The binder covers a small patch on an HTH cro/C1-type domain-containing protein. A leucine, an alanine and a tyrosine sit there on helices, among positively charged arginines and lysines that continue into a loop.

Target sequence: MKNNMRLLLAKQRKKTSDVAEATGISKSTLTALYYERAKSPTLDTLKKVSSFLGVTIDEFLDVKD

The starting design is an 80-residue minibinder: SRRAFIRRGLERARDHLLAAGDDELLIGADDTIDIVDDEPGPAGDRAIERRMRAILAGLRKRPRTPLLLRAERIMERLLA

Structure prediction before any mutation:
């Protein structure tokens, strides 16, 4: 699933491990999302990651280009 | 240390790439910083060098704007 996780983390100078620490989501789940390998992330995962990054779910998923 | 020197340079290059709005190279620089932090040893060293060379090659294909040229100069210094 395409998403803006990589871009938003880079802009905020944060790592996947910071997301795991803040949200309690497993590193394996977050790594799959980071590399766009997640097929069906849960709504709860999308909400928590988007909230940590300070964006809506729609903004999180709205990849430009 | 060598990695500390590389990390500081990558952070400066990332800041210029962020200011330039170059999302592709920004992500590349940030991914490389993650390897510096997370992948010790010779395999990590090789991955860092490979990614830095890719960033420099990408910079050489970009327009010659002040921000991108500063990022290019940093990458050249790190790979020297």
């Amino acid at each position: 699933m395409k998403n803006n996780m990589r871009l938003l983390l880079a802009k905020q100078r944060k790592k996947t491990s910071d997301v795991a620490e803040a949200t309690g989501i497993s590193k394996s789940t977050l790594t799959a999302l980071y590399y766009e390998r997640a097929k069906s992330p849960t709504l709860d995962t999308l909400k928590k990651v988007s909230s940590f990054l300070g964006v809506t779910i729609d903004e999180f998923l709205d990849v430009k280009d | 240390s060598r990695r500390a020197f590389i990390r500081r340079g990558l952070e400066r290059a990332r800041d210029h790439l962020l200011a330039a709005g170059d999302d592709e190279l920004l992500i590349g620089a940030d991914d490389t910083i993650d390897i510096v932090d997370d992948e010790p040893g010779p395999a990590g060293d090789r991955a860092i060098e490979r990614r830095m060379r890719a960033i420099l090659a990408g910079l050489r294909k970009r327009p010659r704007t002040p921000l991108l040229l500063r990022a290019e100069r940093i990458m050249e210094r790190l790979l020297a």

Its first two helices face the target's helical residues Arg6, Leu7, Ala10, Lys11 and Tyr34, along with loop residues Arg13 and Lys15. Each variant is made from, and compared with, the best design so far, called the working design. Edits are always to the binder. However believable they look, the structures and binding effects here are computed, not measured.

## Variant 1: positions 18, 23 and 27

Is combining Leu18Glu, Asp23Leu and Ile27Arg harmful or helpful?

Result: Harmful, the prediction says. In the starting design, Leu18 on helix 1 rests against target Lys11. On helix 2, Asp23 touches target Leu7, and Ile27 lies across target Arg6 and Leu7. The variant cannot be placed reliably, but turning hydrophobic contact residues into charged ones may be costly.

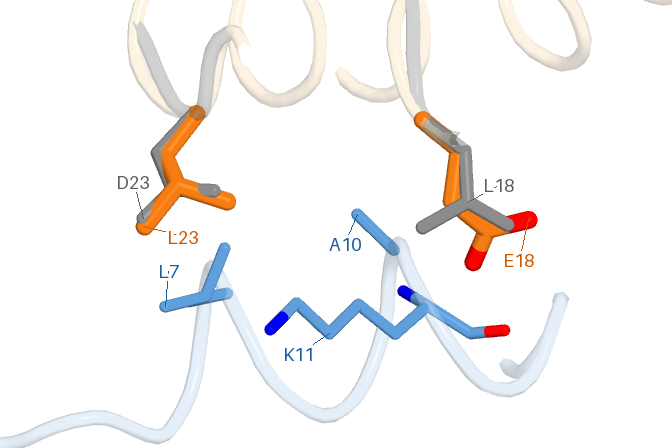
Leu18Glu and Asp23Leu are overlaid on the earlier pose near target Leu7, Ala10 and Lys11, with old side chains gray, new ones orange and target residues blue. Here and below, any dashes link polar atoms that lie close in one sampled model; the text goes by what most predictions agree on, which may be fewer bonds.

## Variant 2: positions 11, 27 and 30

Is binding better after Glu11Thr, Ile27Val and Asp30Arg, or not?

Result: No, it is predicted to be worse. Beforehand, Glu11 has no lasting contact and Asp30 sits against target Ala10. The new arrangement is uncertain. Valine may cover target Leu7 less well, and arginine brings positive charge to an already positive surface.

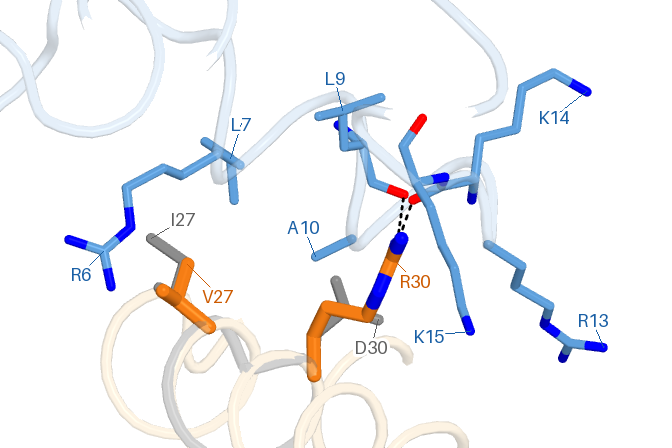
Asp30Arg and Ile27Val appear with target Arg6, Leu7, Ala10 and Arg13.

## Variant 3: position 37

Does Asp37Tyr make this a better binder?

Result: No, a worse one, as modelled. Asp37, on helix 2, forms a salt bridge with target Lys15. Neutral tyrosine cannot supply that pairing of opposite charges, a plausible explanation, though no dependable pose shows where the ring goes.

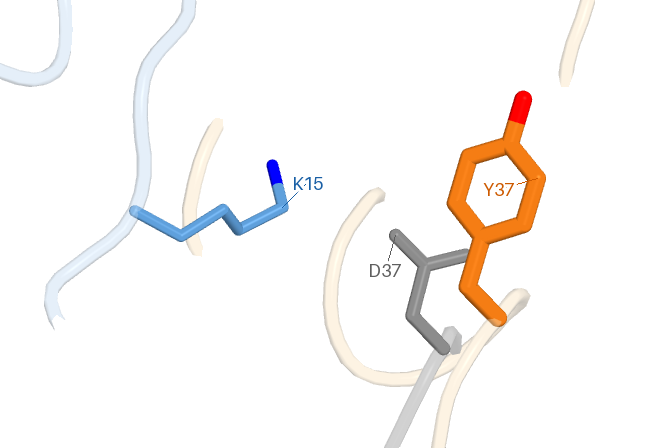
Asp37Tyr is shown with target Lys15.

## Variant 4: position 14

What does Arg14His do to binding strength?

Result: Predicted strength increases, and His14 joins the working design. On helix 1, Arg14 presses against target Arg13, putting like charges together. Histidine, smaller and mostly neutral, keeps that packing and adds a hydrogen bond to the backbone of target Ala10. Both the relief from repulsion and the new bond probably help.

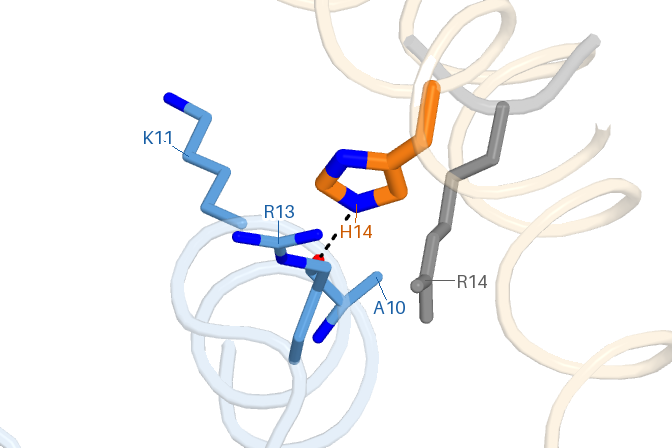
Arg14His is shown with target Ala10, Lys11 and Arg13.

## Variant 5: position 11

Is Glu11Lys an improvement or a regression?

Result: Neither; predicted binding is on par, and Glu11 stays. This helix 1 glutamate only grazes target Arg13, so there may be little to lose. Lysine puts a like charge near that arginine without an evident penalty.

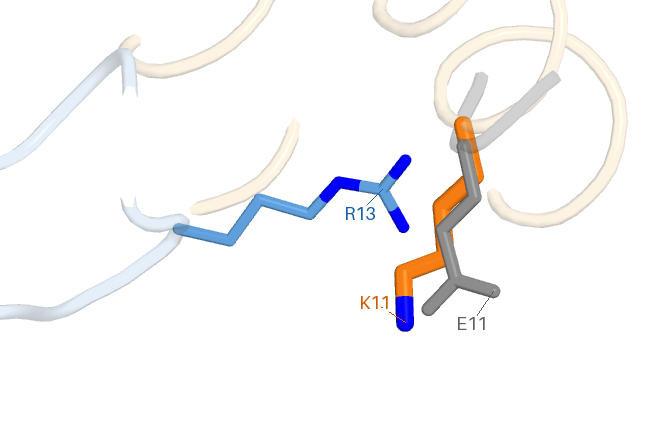
Glu11Lys appears beside target Arg13.

## Variant 6: position 14

Consider His14Phe. Does it raise, lower or preserve binding?

Result: It lowers computed binding, so His14 stays. Phenylalanine lies against target Ala10 and Arg13, but its ring cannot make histidine's hydrogen bond. Elsewhere, Asp23 gains a salt bridge to target Lys11, while Leu26 loses touch with target Ala10. The losses seem to outweigh the gain.

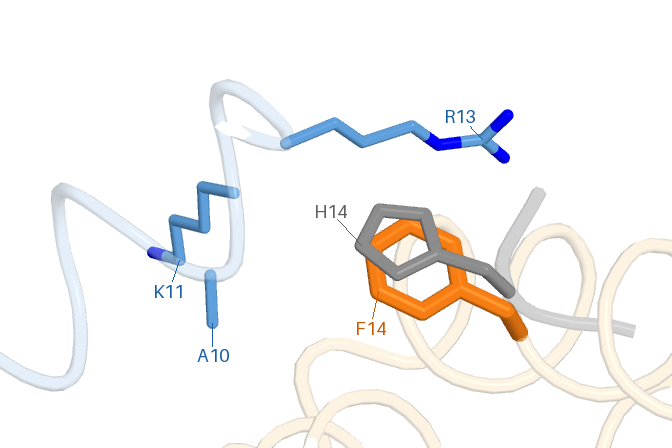
His14Phe is drawn with target Ala10, Lys11 and Arg13.

## Variant 7: position 26

Is Leu26Phe harmful or helpful?

Result: Very harmful, by prediction. Leu26, on helix 2, nestles against target Ala10 and Lys11, and the variant finds no convincing placement. Both side chains are hydrophobic, which suggests that the ring's size or shape is the problem.

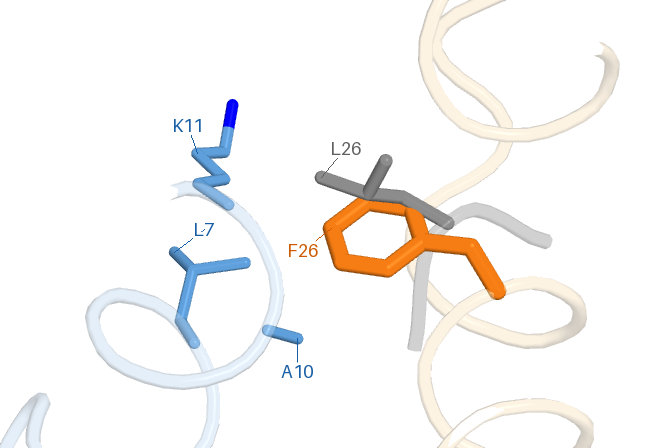
Leu26Phe is shown with target Leu7, Ala10 and Lys11.

## Variant 8: positions 14, 23 and 31

Is binding better after His14Leu, Asp23Tyr and Asp31Phe, or not?

Result: No, it is expected to be far worse. Leucine cannot reproduce His14's hydrogen bond to target Ala10, phenylalanine cannot replace Asp31's salt bridge to target Arg6, and tyrosine adds bulk beside target Leu7. Any of these could matter, and the variant's own contacts are unresolved.

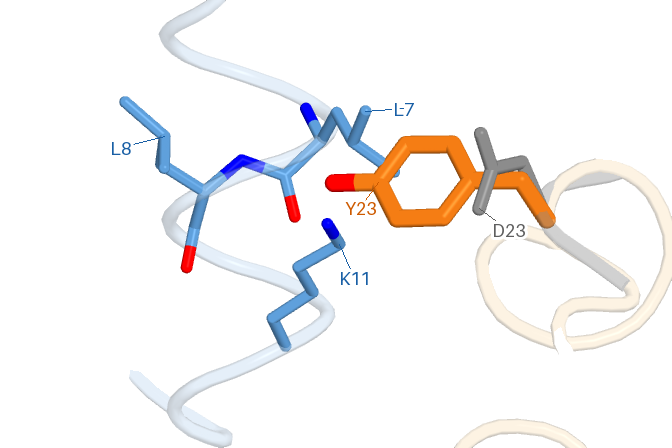
Asp23Tyr is overlaid on the earlier pose near target Leu7, Leu8 and Lys11.

## Variant 9: position 31

Does Asp31Glu make this a better binder?

Result: Yes, a far better one in the prediction, and Glu31 is carried forward. Glutamate keeps the salt bridge from helix 2 to target Arg6. It also packs against target Tyr34 and hydrogen-bonds to it, a bond Asp31 makes in the starting design but lacks after Arg14His. The extra methylene probably gives it the reach to serve both partners.

On helix 1, Glu11 now packs and forms a salt bridge with target Arg13, although binder Arg7 also brings a like charge near that residue.

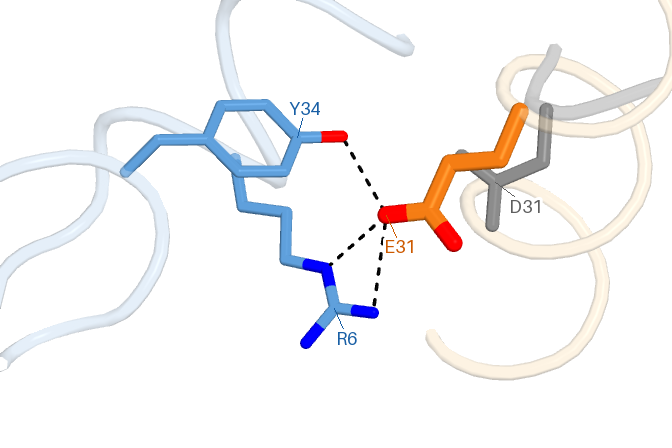
Asp31Glu appears with target Arg6 and Tyr34.

## Variant 10: positions 11, 14 and 38

How do Glu11Asp, His14Ile and Asp38Glu affect binding strength?

Result: Predicted strength falls sharply. Asp11 keeps the salt bridge to target Arg13 but loses the packing. Ile14 touches that arginine without bonding to target Ala10. Glu38 hardly reaches target Lys15, Asp38's salt-bridge partner. Binder Asp34 trades packing for a salt bridge with that lysine, and binder Arg7 brings a like charge close to it. No single edit can be blamed.

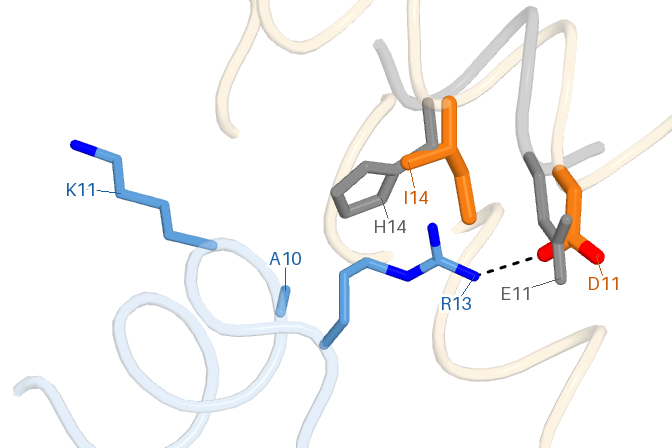
His14Ile and Glu11Asp are drawn with target Ala10, Lys11 and Arg13.

## Variant 11: positions 23, 26 and 27

Is the variant with Asp23Ile, Leu26Glu and Ile27Trp an improvement or a regression?

Result: A large predicted regression. The original residues together cover target Arg6, Leu7, Ala10 and Lys11. A charge and a bulky ring may disrupt this close packing, though there is no trustworthy pose to check.

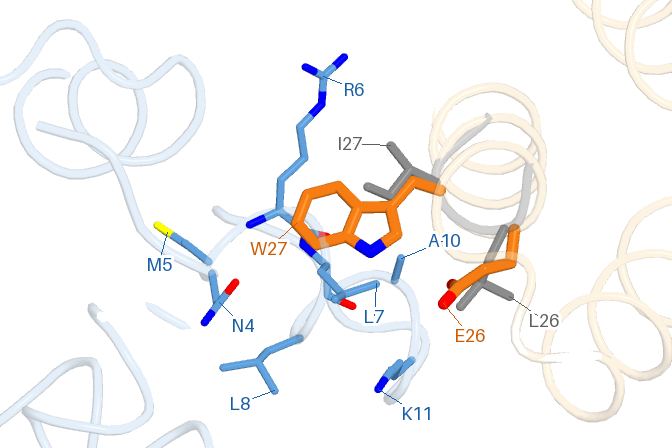
Ile27Trp and Leu26Glu are overlaid on the earlier pose near target Arg6, Leu7, Ala10 and Lys11.

## Variant 12: positions 26, 31 and 34

Consider Leu26Lys, Glu31Met and Asp34Val. Do they raise, lower or preserve binding?

Result: They lower modelled binding greatly. The new geometry is unclear, but lysine would put positive charge near target Lys11, and methionine lacks the carboxylate that engages target Arg6 and Tyr34. Valine replaces an aspartate that leans on target Lys15.

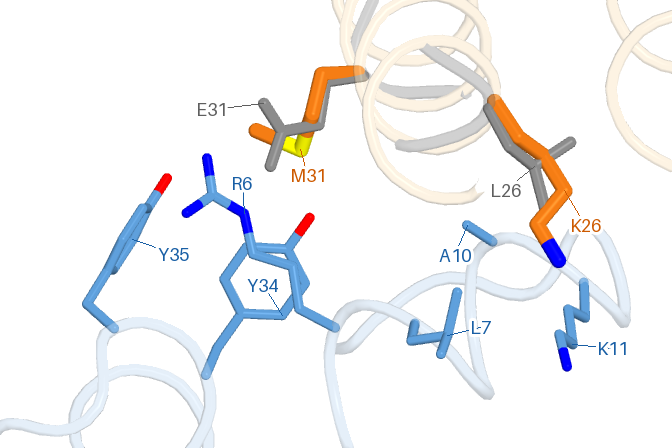
Glu31Met and Leu26Lys are overlaid on the earlier pose near target Arg6, Ala10, Lys11 and Tyr34.

## Variant 13: positions 11, 26 and 38

Are Glu11Leu, Leu26Glu and Asp38Glu together harmful or helpful?

Result: Very harmful, as computed. The edits remove the acid paired with target Arg13, put a charge where leucine meets target Ala10 and Lys11, and lengthen an acid paired with target Lys15. No reliable structure emerges, and their effects cannot be separated.

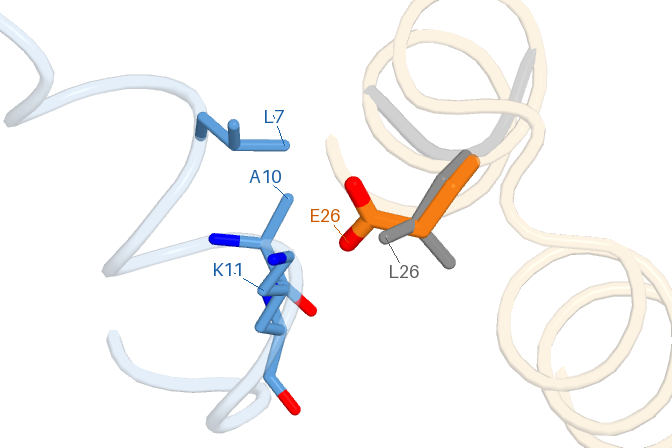
Leu26Glu is overlaid on the earlier pose near target Leu7, Ala10 and Lys11.

## Variant 14: position 11

Is binding better after Glu11Ser, or not?

Result: No, the prediction is worse. Serine hydrogen-bonds to target Arg13 but gives up glutamate's salt bridge and packing. Glu11Lys may be tolerated in variant 5 because Glu11 engages this arginine firmly only after Asp31Glu.

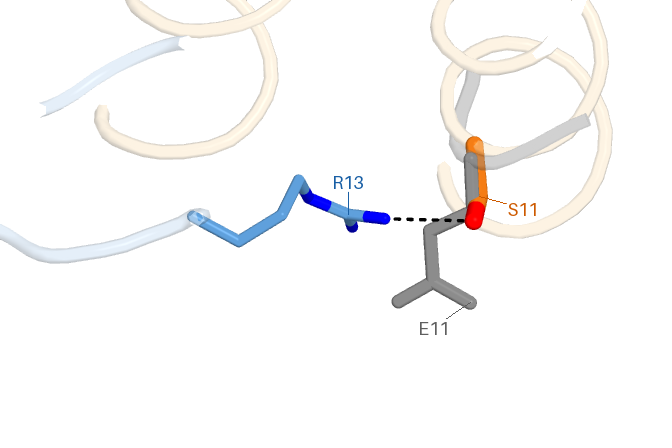
Glu11Ser is shown beside target Arg13.

## Variant 15: positions 23, 30 and 34

Do Asp23Asn, Asp30Gln and Asp34Asn make this a better binder?

Result: Yes, the prediction improves, and all three enter the working design. Each swaps a helix 2 acid for a neutral amide. Asn23 still touches target Leu7 and Asn34 target Lys15, while Gln30 packs against target Arg13 as well as Ala10. His14 gains a hydrogen bond to that arginine and binder Arg7 is no longer close to it, though Glu11 loses its packing there.

Amides may be cheaper to shield from water than acids that make no salt bridge, but the credit belongs to the group.

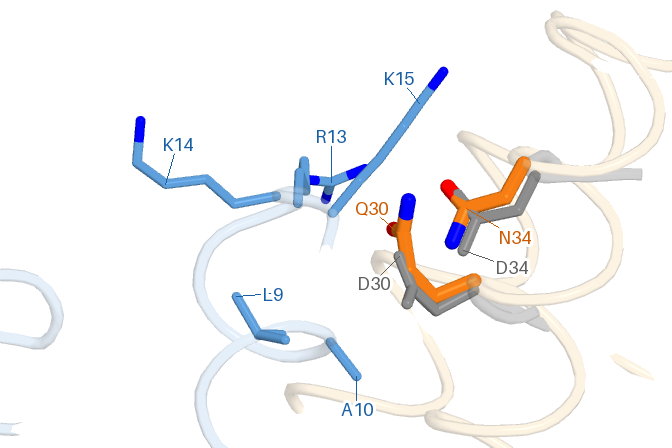
Asp30Gln and Asp34Asn appear with target Ala10, Arg13 and Lys15.

## Variant 16: position 14

What does His14Tyr do to binding strength?

Result: Predicted strength decreases, so His14 stays. Tyrosine keeps the bond to target Ala10's backbone and the packing against target Arg13, but the hydrogen bond to that arginine passes to Gln30. Salt bridges from Asp15 to target Arg13 and from Asp37 to target Lys15 disappear. As with His14Phe, Leu26 loses contact with target Ala10, suggesting that a larger ring unsettles the surrounding fit.

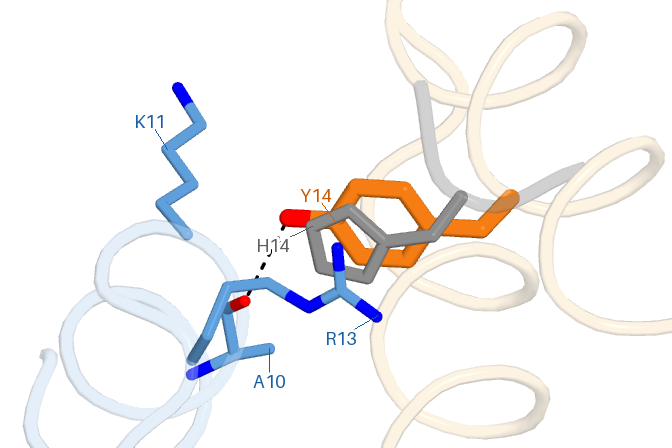
His14Tyr is drawn with target Ala10, Lys11 and Arg13.

## What this target wants

The best design is variant 15, predicted to bind far better than the start, with a confidently modelled interface. It carries Arg14His, Asp23Asn, Asp30Gln, Asp31Glu and Asp34Asn.

Final sequence: SRRAFIRRGLERAHDHLLAAGDNELLIGAQETINIVDDEPGPAGDRAIERRMRAILAGLRKRPRTPLLLRAERIMERLLA

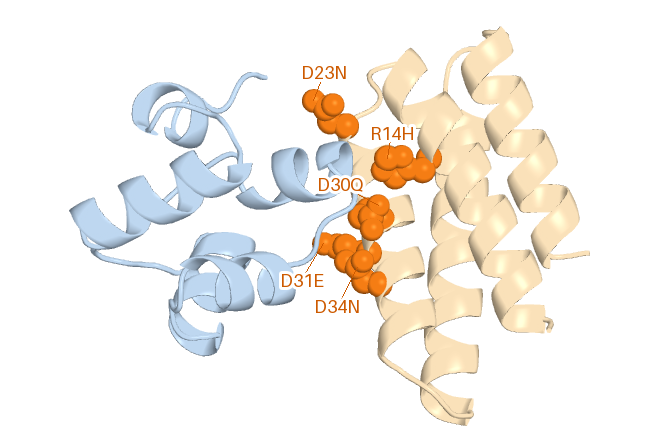
The final complex shows the target in pale blue and the binder in pale orange, with side chains that differ from the start as orange spheres.

The predictions favor acids that reach a positive partner: Glu11 and Asp15 for target Arg13, Asp37 and Asp38 for target Lys15, and especially Glu31, which spans target Arg6 and Tyr34. At binder positions 23, 30 and 34, which mainly pack, they favor neutral amides, tested only as a set. Histidine, compact and able to hydrogen-bond, fares best of the residues tried at position 14.

Against the target helix, the predictions favor keeping aliphatic Leu18, Leu26 and Ile27. They argue against arginine or larger rings at binder position 14, phenylalanine at 26, and giving up established salt bridges. Charges at 18, 26 or 27 also look unfavorable, though that evidence comes only from combined edits.